# Shaping a nanobody against a DUF3368 protein

The target is a DUF3368 domain-containing protein from Euryarchaeota, and the sequence used may be one domain of it. The site is a mostly helical surface, with neighbouring strands and loops, that mixes charged and nonpolar side chains.

Target sequence: MLVFDATPLIYLAKVGKLHLIGNISEKKVIPASVFEEVVVKGKEAGKTDALIIERLIEQGVFQVTEVKETDAHRELMKNKKLSKADVEVLALAKVEDGFAIVDEDYARWVAEVEDIKCGGTIYLIFSLLEKGVITKREAREIVDGIIEKGWFCSTDLYARILRRLEEKYH

The binder is a 118-residue nanobody with three binding loops, CDR1 to CDR3. Residues are numbered sequentially along each chain, without an antibody numbering scheme.

Starting design: QVQLQESGGGLVQAGGSLRLSCAASGSSPSISSMGWYRQAPGKEREFVAAIDFLDITRYADSVKGRFTISRDNAKNTVYLQMNSLKPEDTAVYYCAVEYIGPSTKKYWGQGTQVTVSS

Co-folded model of the target and the binder:
């Protein structure tokens, strides 16, 4: 089970590549709070990425799920540095022995401490590349595209991504 | 078919240093993360440090500034340099590996004992 935060959904939709996640065989889940943010509020703001995300939900690529209050959820709620959405993503991933898809650094550090499998948008791109769904060139284009659309990427992170593409995928 | 070979544990005096290594053997997909966890007697296993496929490092607060994680991609080997060791660092240290692919499980080593005498 992959559990998605808002940022990976938004930016992959903005570059027209979110549908490629359908090539990953695992169940893809969007917590209800994330759906409210990216689809409901996104549509109210006139954002076209919201329509793309909604269509993929309708096609069954993603499933929207209510996140029940579990012991893991209650413990994570004590952490004041986590947003409500981060808590829902991490708690669901922990209970389901799933994979949290989050970009925010602190949430990813909490995942390491809680022994929750996690990765971000770049992890997804490299997962598609590893599966042969996309080429090295396409992976580079997706990375450049999300940055152009506003995905935050430091120059150091960008250099690391490019170096890794060159070393693994000649 | 992943095999993890840990080494470098032992007995050391407080203030001393040790270097742990862990080699992943066999033909494998790309590694997404390598890391170290530790378990003291009567306690749950806890996170120590991790390094991902982009060489981004993460540390537990209790070891930050004293421990340094690194890797050699050519050898699929992760290292943990442990400096300024304290008695509370005494534990069995486990190597863990994750591969790219959300369905892949986390693989664990057998553990290596680190004992820090006062």
């Amino acid at each position: 089970m992959l559990v998605f935060d808002a940022t990976p959904l938004i930016y992959l939709a903005k570059v027209g590549k979110l549908h490629l996640i359908g090539n990953i065989s695992e169940k893809k889940v969007i917590p209800a709070s994330v759906f409210e943010e990216v689809v409901v509020k996104g549509k109210e703001a006139g954002k076209t990425d919201a329509l793309i995300i909604e269509r993929l939900i309708e096609q069954g690529v993603f499933q929207v799920t209510e996140v029940k209050e579990t012991d893991a959820h209650r413990e994570l709620m004590k952490n004041k540095k986590l947003s409500k959405a981060d808590v829902e993503v991490l708690a669901l991933a922990k209970v389901e022995d799933g994979f949290a898809i989050v970009d925010e650094d602190y949430a990813r550090w909490v995942a390491e401490v809680e022994d929750i499998k996690c990765g971000g948008t770049i992890y997804l791109i490299f997962s598609l590349l590893e599966k042969g769904v996309i080429t090295k060139r396409e992976a580079r284009e997706i990375v450049d595209g999300i940055i152009e659309k506003g995905w935050f990427c430091s120059t150091d992170l960008y250099a690391r991504i490019l170096r890794r593409l060159e070393e693994k995928y000649h | 078919q992943v095999q993890l070979q840990e080494s470098g544990g032992g007995l050391v005096q407080a203030g001393g240093s040790l270097r742990l290594s862990c080699a992943a053997s066999g033909s494998s997909p790309s590694i997404s993360s390598m890391g170290w966890y530790r378990q003291a007697p009567g306690k749950e296993r806890e996170f120590v440090a991790a390094i991902d496929f982009l060489d981004i490092t993460r540390y537990a607060d209790s070891v930050k500034g004293r421990f340094t994680i690194s890797r050699d991609n050519a050898k699929n080997t992760v290292y943990l340099q442990m400096n300024s060791l304290k008695p509370e660092d005494t534990a069995v240290y486990y190597c863990a590996v994750e591969y790219i692919g959300p369905s892949t499980k986390k693989y664990w080593g057998q553990g290596t004992q680190v004992t820090v005498s006062s």

Every structure and binding outcome here is computed, and none is measured. Each round makes substitutions in the running best and is compared with it.

## The binder's loops facing Trp109, Tyr123 and Glu130

Round 1. What does Tyr59Thr, in CDR2, do to the interaction with the target?

Prediction: It loosens the interaction. The backbone of Tyr59 hydrogen-bonds to the target's Trp109, whereas threonine only grazes that residue, and the binder's Phe47 and Leu54 also lose some packing. Since the bond comes from the backbone, tyrosine probably helps by positioning the chain.

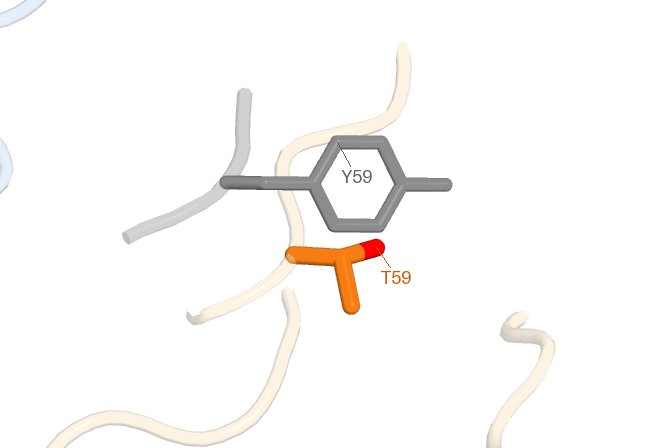
Tyr59Thr, with no target residue near enough to draw; in close-ups the old side chain is gray, the new one orange and target residues blue. In every panel, a dashed line is a polar contact in that particular model; some don't hold up in repeat predictions, and the text doesn't count them.

Round 2. Does the variant with Ile100Arg and Ser103Tyr, both in CDR3, bind more tightly than the running best?

Prediction: No, far less tightly. Arginine gains a salt bridge to the target's Glu130 and touches Tyr123, but gives up isoleucine's contact with Phe126. Tyr103 loses serine's backbone hydrogen bond to the target's Glu26. Either change could be responsible, and the new charge pair does not compensate.

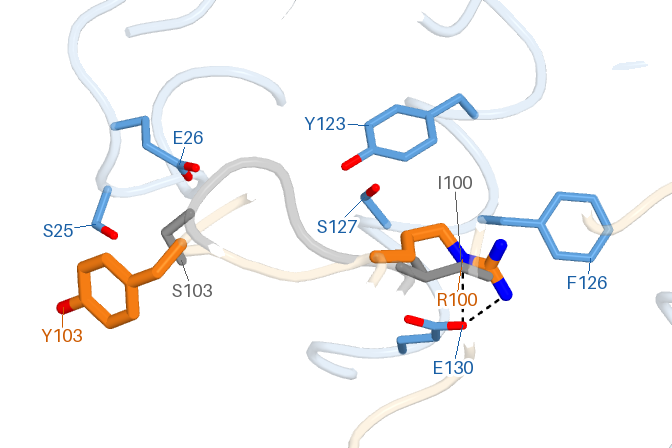
Ile100Arg and Ser103Tyr with the target's Glu26, Tyr123, Phe126, Ser127 and Glu130.

Round 3. Do Ser32Thr, Phe53Ala and Pro102Ala, one in each loop, reduce the binder's hold?

Prediction: Yes, greatly, and the binder can no longer be placed reliably. In the running best, Ser32 rests against the target's Tyr123, Pro102 brushes Glu26, and Phe53 nestles among Ile122, Tyr123, Phe126 and Arg164. Removing that ring from a largely hydrophobic patch is the likeliest cause, though it is not tested alone.

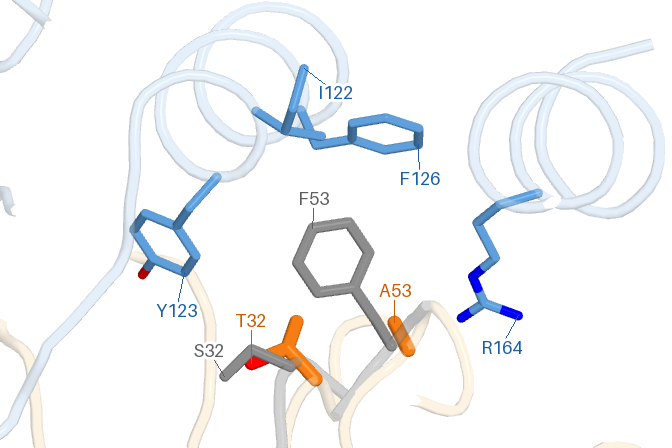
Phe53Ala and Ser32Thr, laid onto the earlier pose, with the target's Ile122, Tyr123, Phe126 and Arg164.

Round 4. What do Tyr59Val and, in CDR3, Thr104Ala do to the interaction?

Prediction: They loosen it. Position 104 makes only marginal contact before and after, while valine, like threonine, loses the backbone bond to the target's Trp109. Short, branched side chains seem a poor match for position 59. The starting design remains the running best.

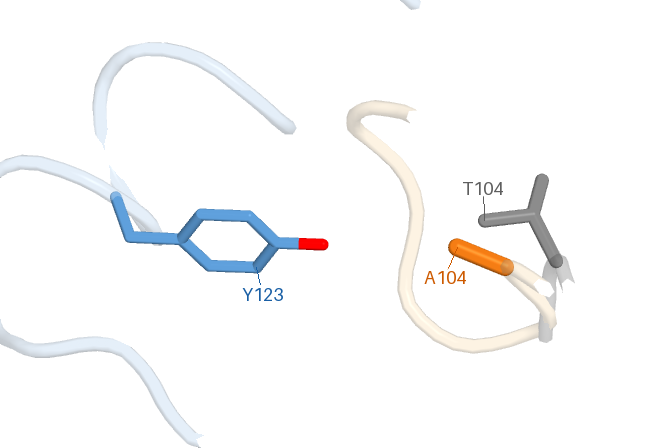
Thr104Ala with the target's Tyr123.

## CDR1 and CDR3 around the target's Lys117 and Tyr123

Round 5. Does the variant with Ser30Thr in CDR1 and Glu98Tyr in CDR3 bind more tightly?

Prediction: Yes, more tightly, and it becomes the running best. Glu98 touches just the target's Lys117. Tyrosine lies against Phe99, Lys117 and Cys118, and hydrogen-bonds to Glu112 and the Cys118 backbone. A ring with a polar tip plausibly suits this mixed surface better than an acid near Glu112. Thr30 keeps a hydrogen bond to the target's Glu130 and adds one to Arg164, so the credit cannot be assigned to either substitution.

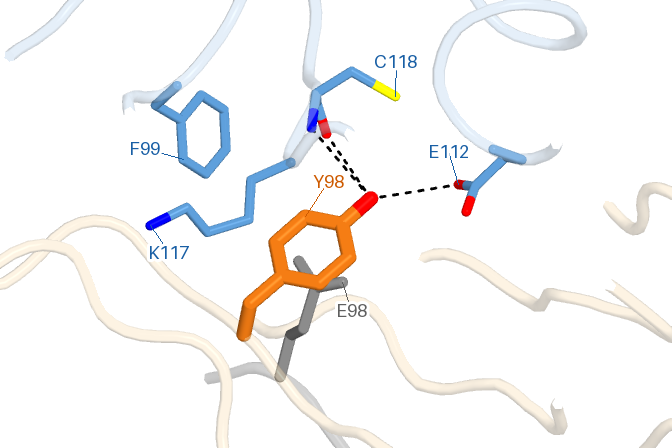
Glu98Tyr with the target's Phe99, Glu112, Lys117 and Cys118.

Round 6. Does Lys105Asn, in CDR3, reduce the hold?

Prediction: No, the hold becomes firmer, and the substitution is kept. Both side chains merely skim the target's Lys117. Elsewhere, the binder's Ser33 gains hydrogen bonds to Tyr123, while its Thr104 loses one to Glu26. Removing a positive charge near Lys117 may help, but the local contacts do not explain the gain.

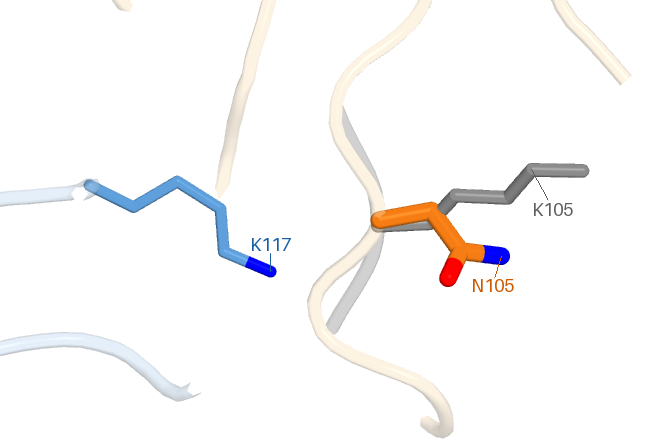
Lys105Asn with the target's Lys117.

Round 7. What do Ser32Val in CDR1 and Tyr99Ser in CDR3 do to the interaction?

Prediction: They loosen it. Both positions have little target contact before or after, yet the binder's Ser33 loses its bonds to Tyr123, and its Ile31 trades a backbone bond to Glu130 for one to Tyr123. The effect may come through loop shape.

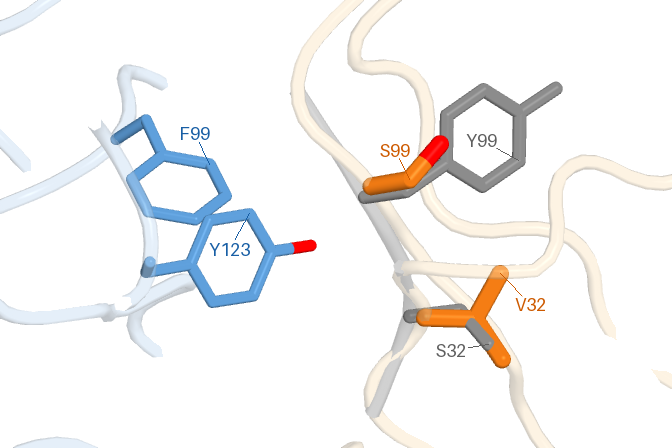
Tyr99Ser and Ser32Val with the target's Phe99 and Tyr123.

Round 8. Does the Ser33Val variant, changed in CDR1, bind more tightly?

Prediction: No, about as tightly, so serine stays. Valine gives up the hydrogen bonds to the target's Tyr123, but the backbones of the binder's Ile31 and Ile100 bond to it instead. The Ser33 bonds therefore look replaceable, and their loss alone is unlikely to explain round 7.

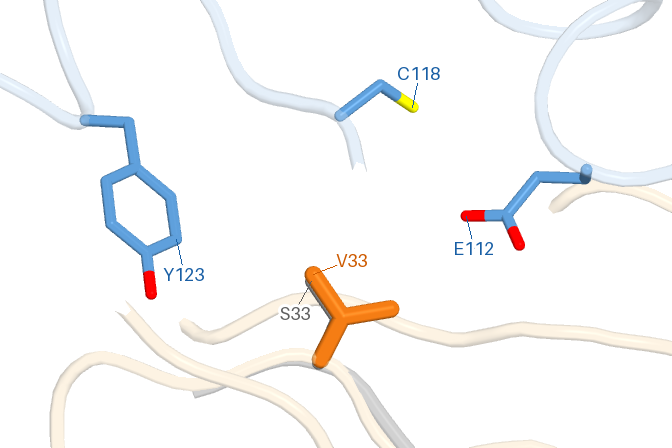
Ser33Val with the target's Glu112, Cys118 and Tyr123.

## CDR2 and its neighbours, from Arg108 to Arg164

Round 9. Do Ser32Asn, Arg58Tyr and Ser103Pro, one in each loop, reduce the hold?

Prediction: No, it becomes firmer, and all three are carried forward. Arg58 forms a salt bridge with the target's Asp105 but sits beside the like-charged Arg108. Tyrosine hydrogen-bonds to both and lies against Arg108, Trp109 and Glu112, plausibly relieving repulsion while filling the space. Asn32 and Pro103 hardly meet the target, but the binder's Gly101 and Thr104 gain hydrogen bonds to Lys131 and Glu26, respectively, so loop shape may contribute too.

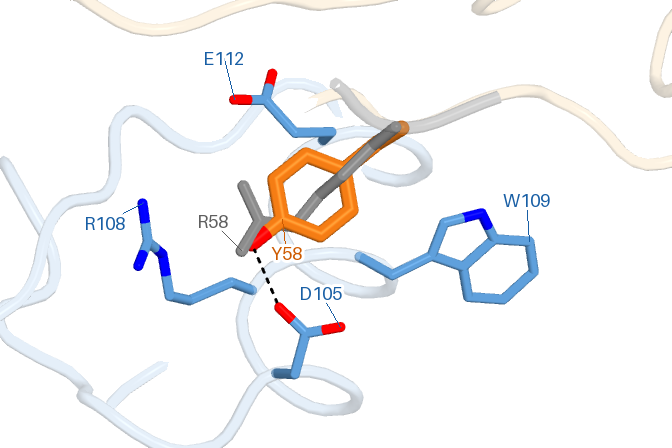
Arg58Tyr with the target's Asp105, Arg108, Trp109 and Glu112.

Round 10. What does Leu54Val, in CDR2, do to the interaction?

Prediction: Nothing notable; the interaction holds, and leucine stays. The shorter valine loses the target's Ile161 but keeps the backbone bond to Arg160 and contact with Arg160 and Arg164. The binder's Ile56 also settles against Leu157, perhaps offsetting the loss.

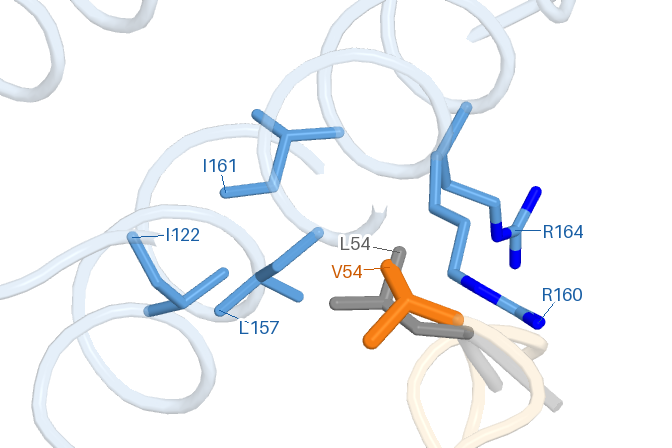
Leu54Val with the target's Ile122, Leu157, Arg160, Ile161 and Arg164.

Round 11. Does the Tyr99Phe variant, changed in CDR3, bind more tightly?

Prediction: No, less tightly. Neither ring has much target contact, but CDR1 rearranges. Despite new contacts there, Thr30 loses its bond to the target's Arg164, and Ile31 comes away from Tyr123 and Phe126. The hydroxyl, also absent from this spot with the short serine of round 7, may help organize the loops.

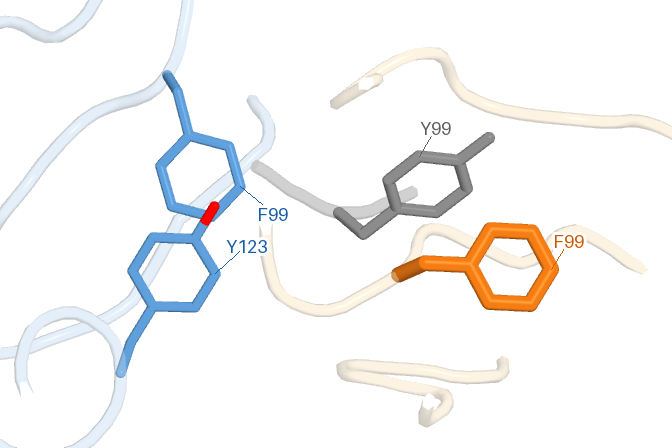
Tyr99Phe with the target's Phe99 and Tyr123.

Round 12. Do Leu54Asp and Ile56Asp in CDR2, with Asn105Val in CDR3, reduce the hold?

Prediction: Yes, severely, and no dependable binding pose emerges. In the running best, Leu54 leans on the target's Arg160, Ile161 and Arg164, while Ile56 and Asn105 are peripheral. Acids might seem natural partners for arginines, but this patch probably favors nonpolar contact with their long stems and with Ile161. That fits valine's tolerance at position 54, although Asn105Val may share the blame.

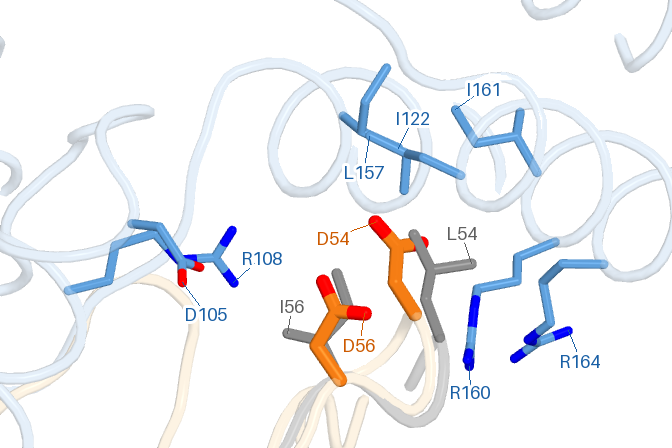
Leu54Asp and Ile56Asp, laid onto the earlier pose, with the target's Arg108, Leu157, Arg160, Ile161 and Arg164.

## Polar contacts along the loops

Round 13. What does Thr104Ile, in CDR3, do to the interaction?

Prediction: It loosens it. Isoleucine keeps threonine's contacts with the target's Glu26, Phe99 and Lys117 and adds a backbone bond to Lys117, but loses the hydrogen bond to Glu26. A hydroxyl likely suits that acidic neighbour better than a hydrocarbon.

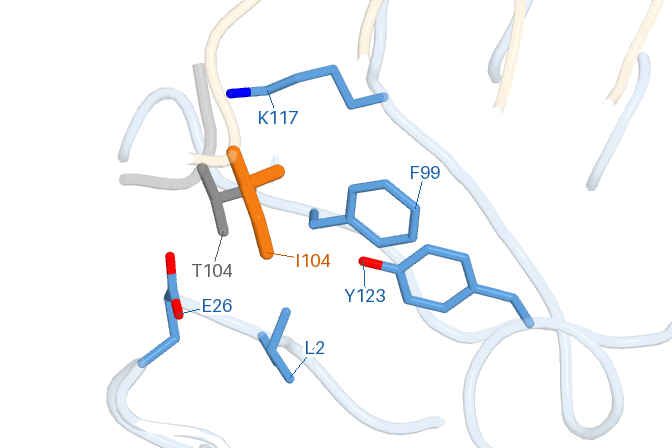
Thr104Ile with the target's Glu26, Phe99 and Lys117.

Round 14. Does the Asp55Tyr variant, changed in CDR2, bind more tightly?

Prediction: No, less tightly. Aspartate's backbone bond to the target's Arg160 disappears, and tyrosine offers only a glancing touch. Thr30 and Ile31 also lose the same contacts as in round 11. Aspartate may support the loop's shape and complement the nearby positive charge.

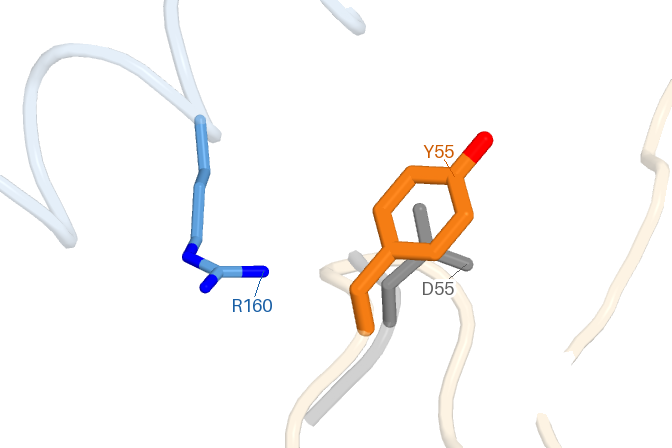
Asp55Tyr with the target's Arg160.

Round 15. Does Asn32His, in CDR1, reduce the hold?

Prediction: Yes, the hold is reduced. Histidine makes more direct contact than asparagine, resting on the target's Tyr123 and bonding to the Cys118 backbone. Yet the binder's Thr30 again loses Arg164, and its Ile31 loses Tyr123 and Phe126. The local gain apparently costs more than it brings.

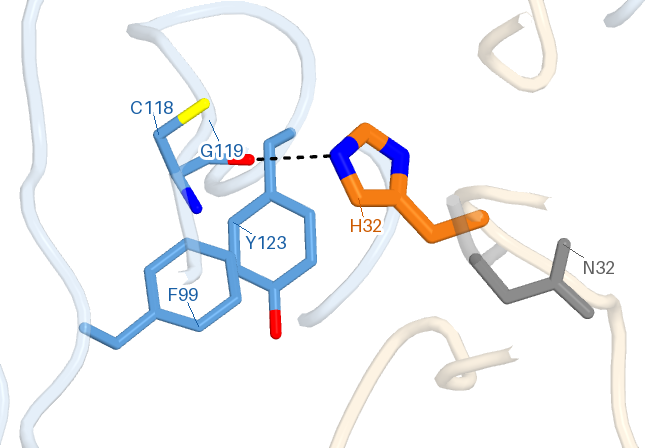
Asn32His with the target's Phe99, Cys118 and Tyr123.

## The whole interface

The best design comes from round 9 and carries Ser30Thr, Ser32Asn, Arg58Tyr, Glu98Tyr, Ser103Pro and Lys105Asn. It is predicted to bind far better than the start, with a confidently modelled interface.

Final design: QVQLQESGGGLVQAGGSLRLSCAASGSSPTINSMGWYRQAPGKEREFVAAIDFLDITYYADSVKGRFTISRDNAKNTVYLQMNSLKPEDTAVYYCAVYYIGPPTNKYWGQGTQVTVSS

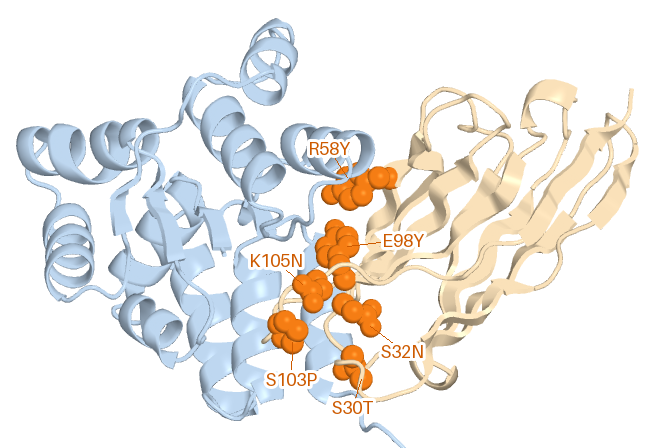
The final complex, with the target pale blue, the binder pale orange and side chains that differ from the start as orange spheres.

The predictions favor a nonpolar core around the target's Tyr123, Phe126 and Ile161, supplied by the binder's Ile31, Phe53, Ile100 and leucine or valine at 54. They favor tyrosines at binder positions 58 and 98, which combine packing with hydrogen bonds, though both arrive alongside other substitutions. Thr30 and Thr104 supply hydrogen bonds to the target's Glu130 and Glu26, while Arg45 and Lys106 pair with its Asp115.

They also favor keeping the binder's Asn32, Asp55, Tyr59, Tyr99 and Asn105, whose value seems largely indirect. They argue against short, branched residues at 59 and isoleucine at 104 and, less certainly, against shrinking Phe53 or putting charges at 54, 56 or 100. Above all, they caution against adding a contact at the expense of those that Thr30 and Ile31 already make.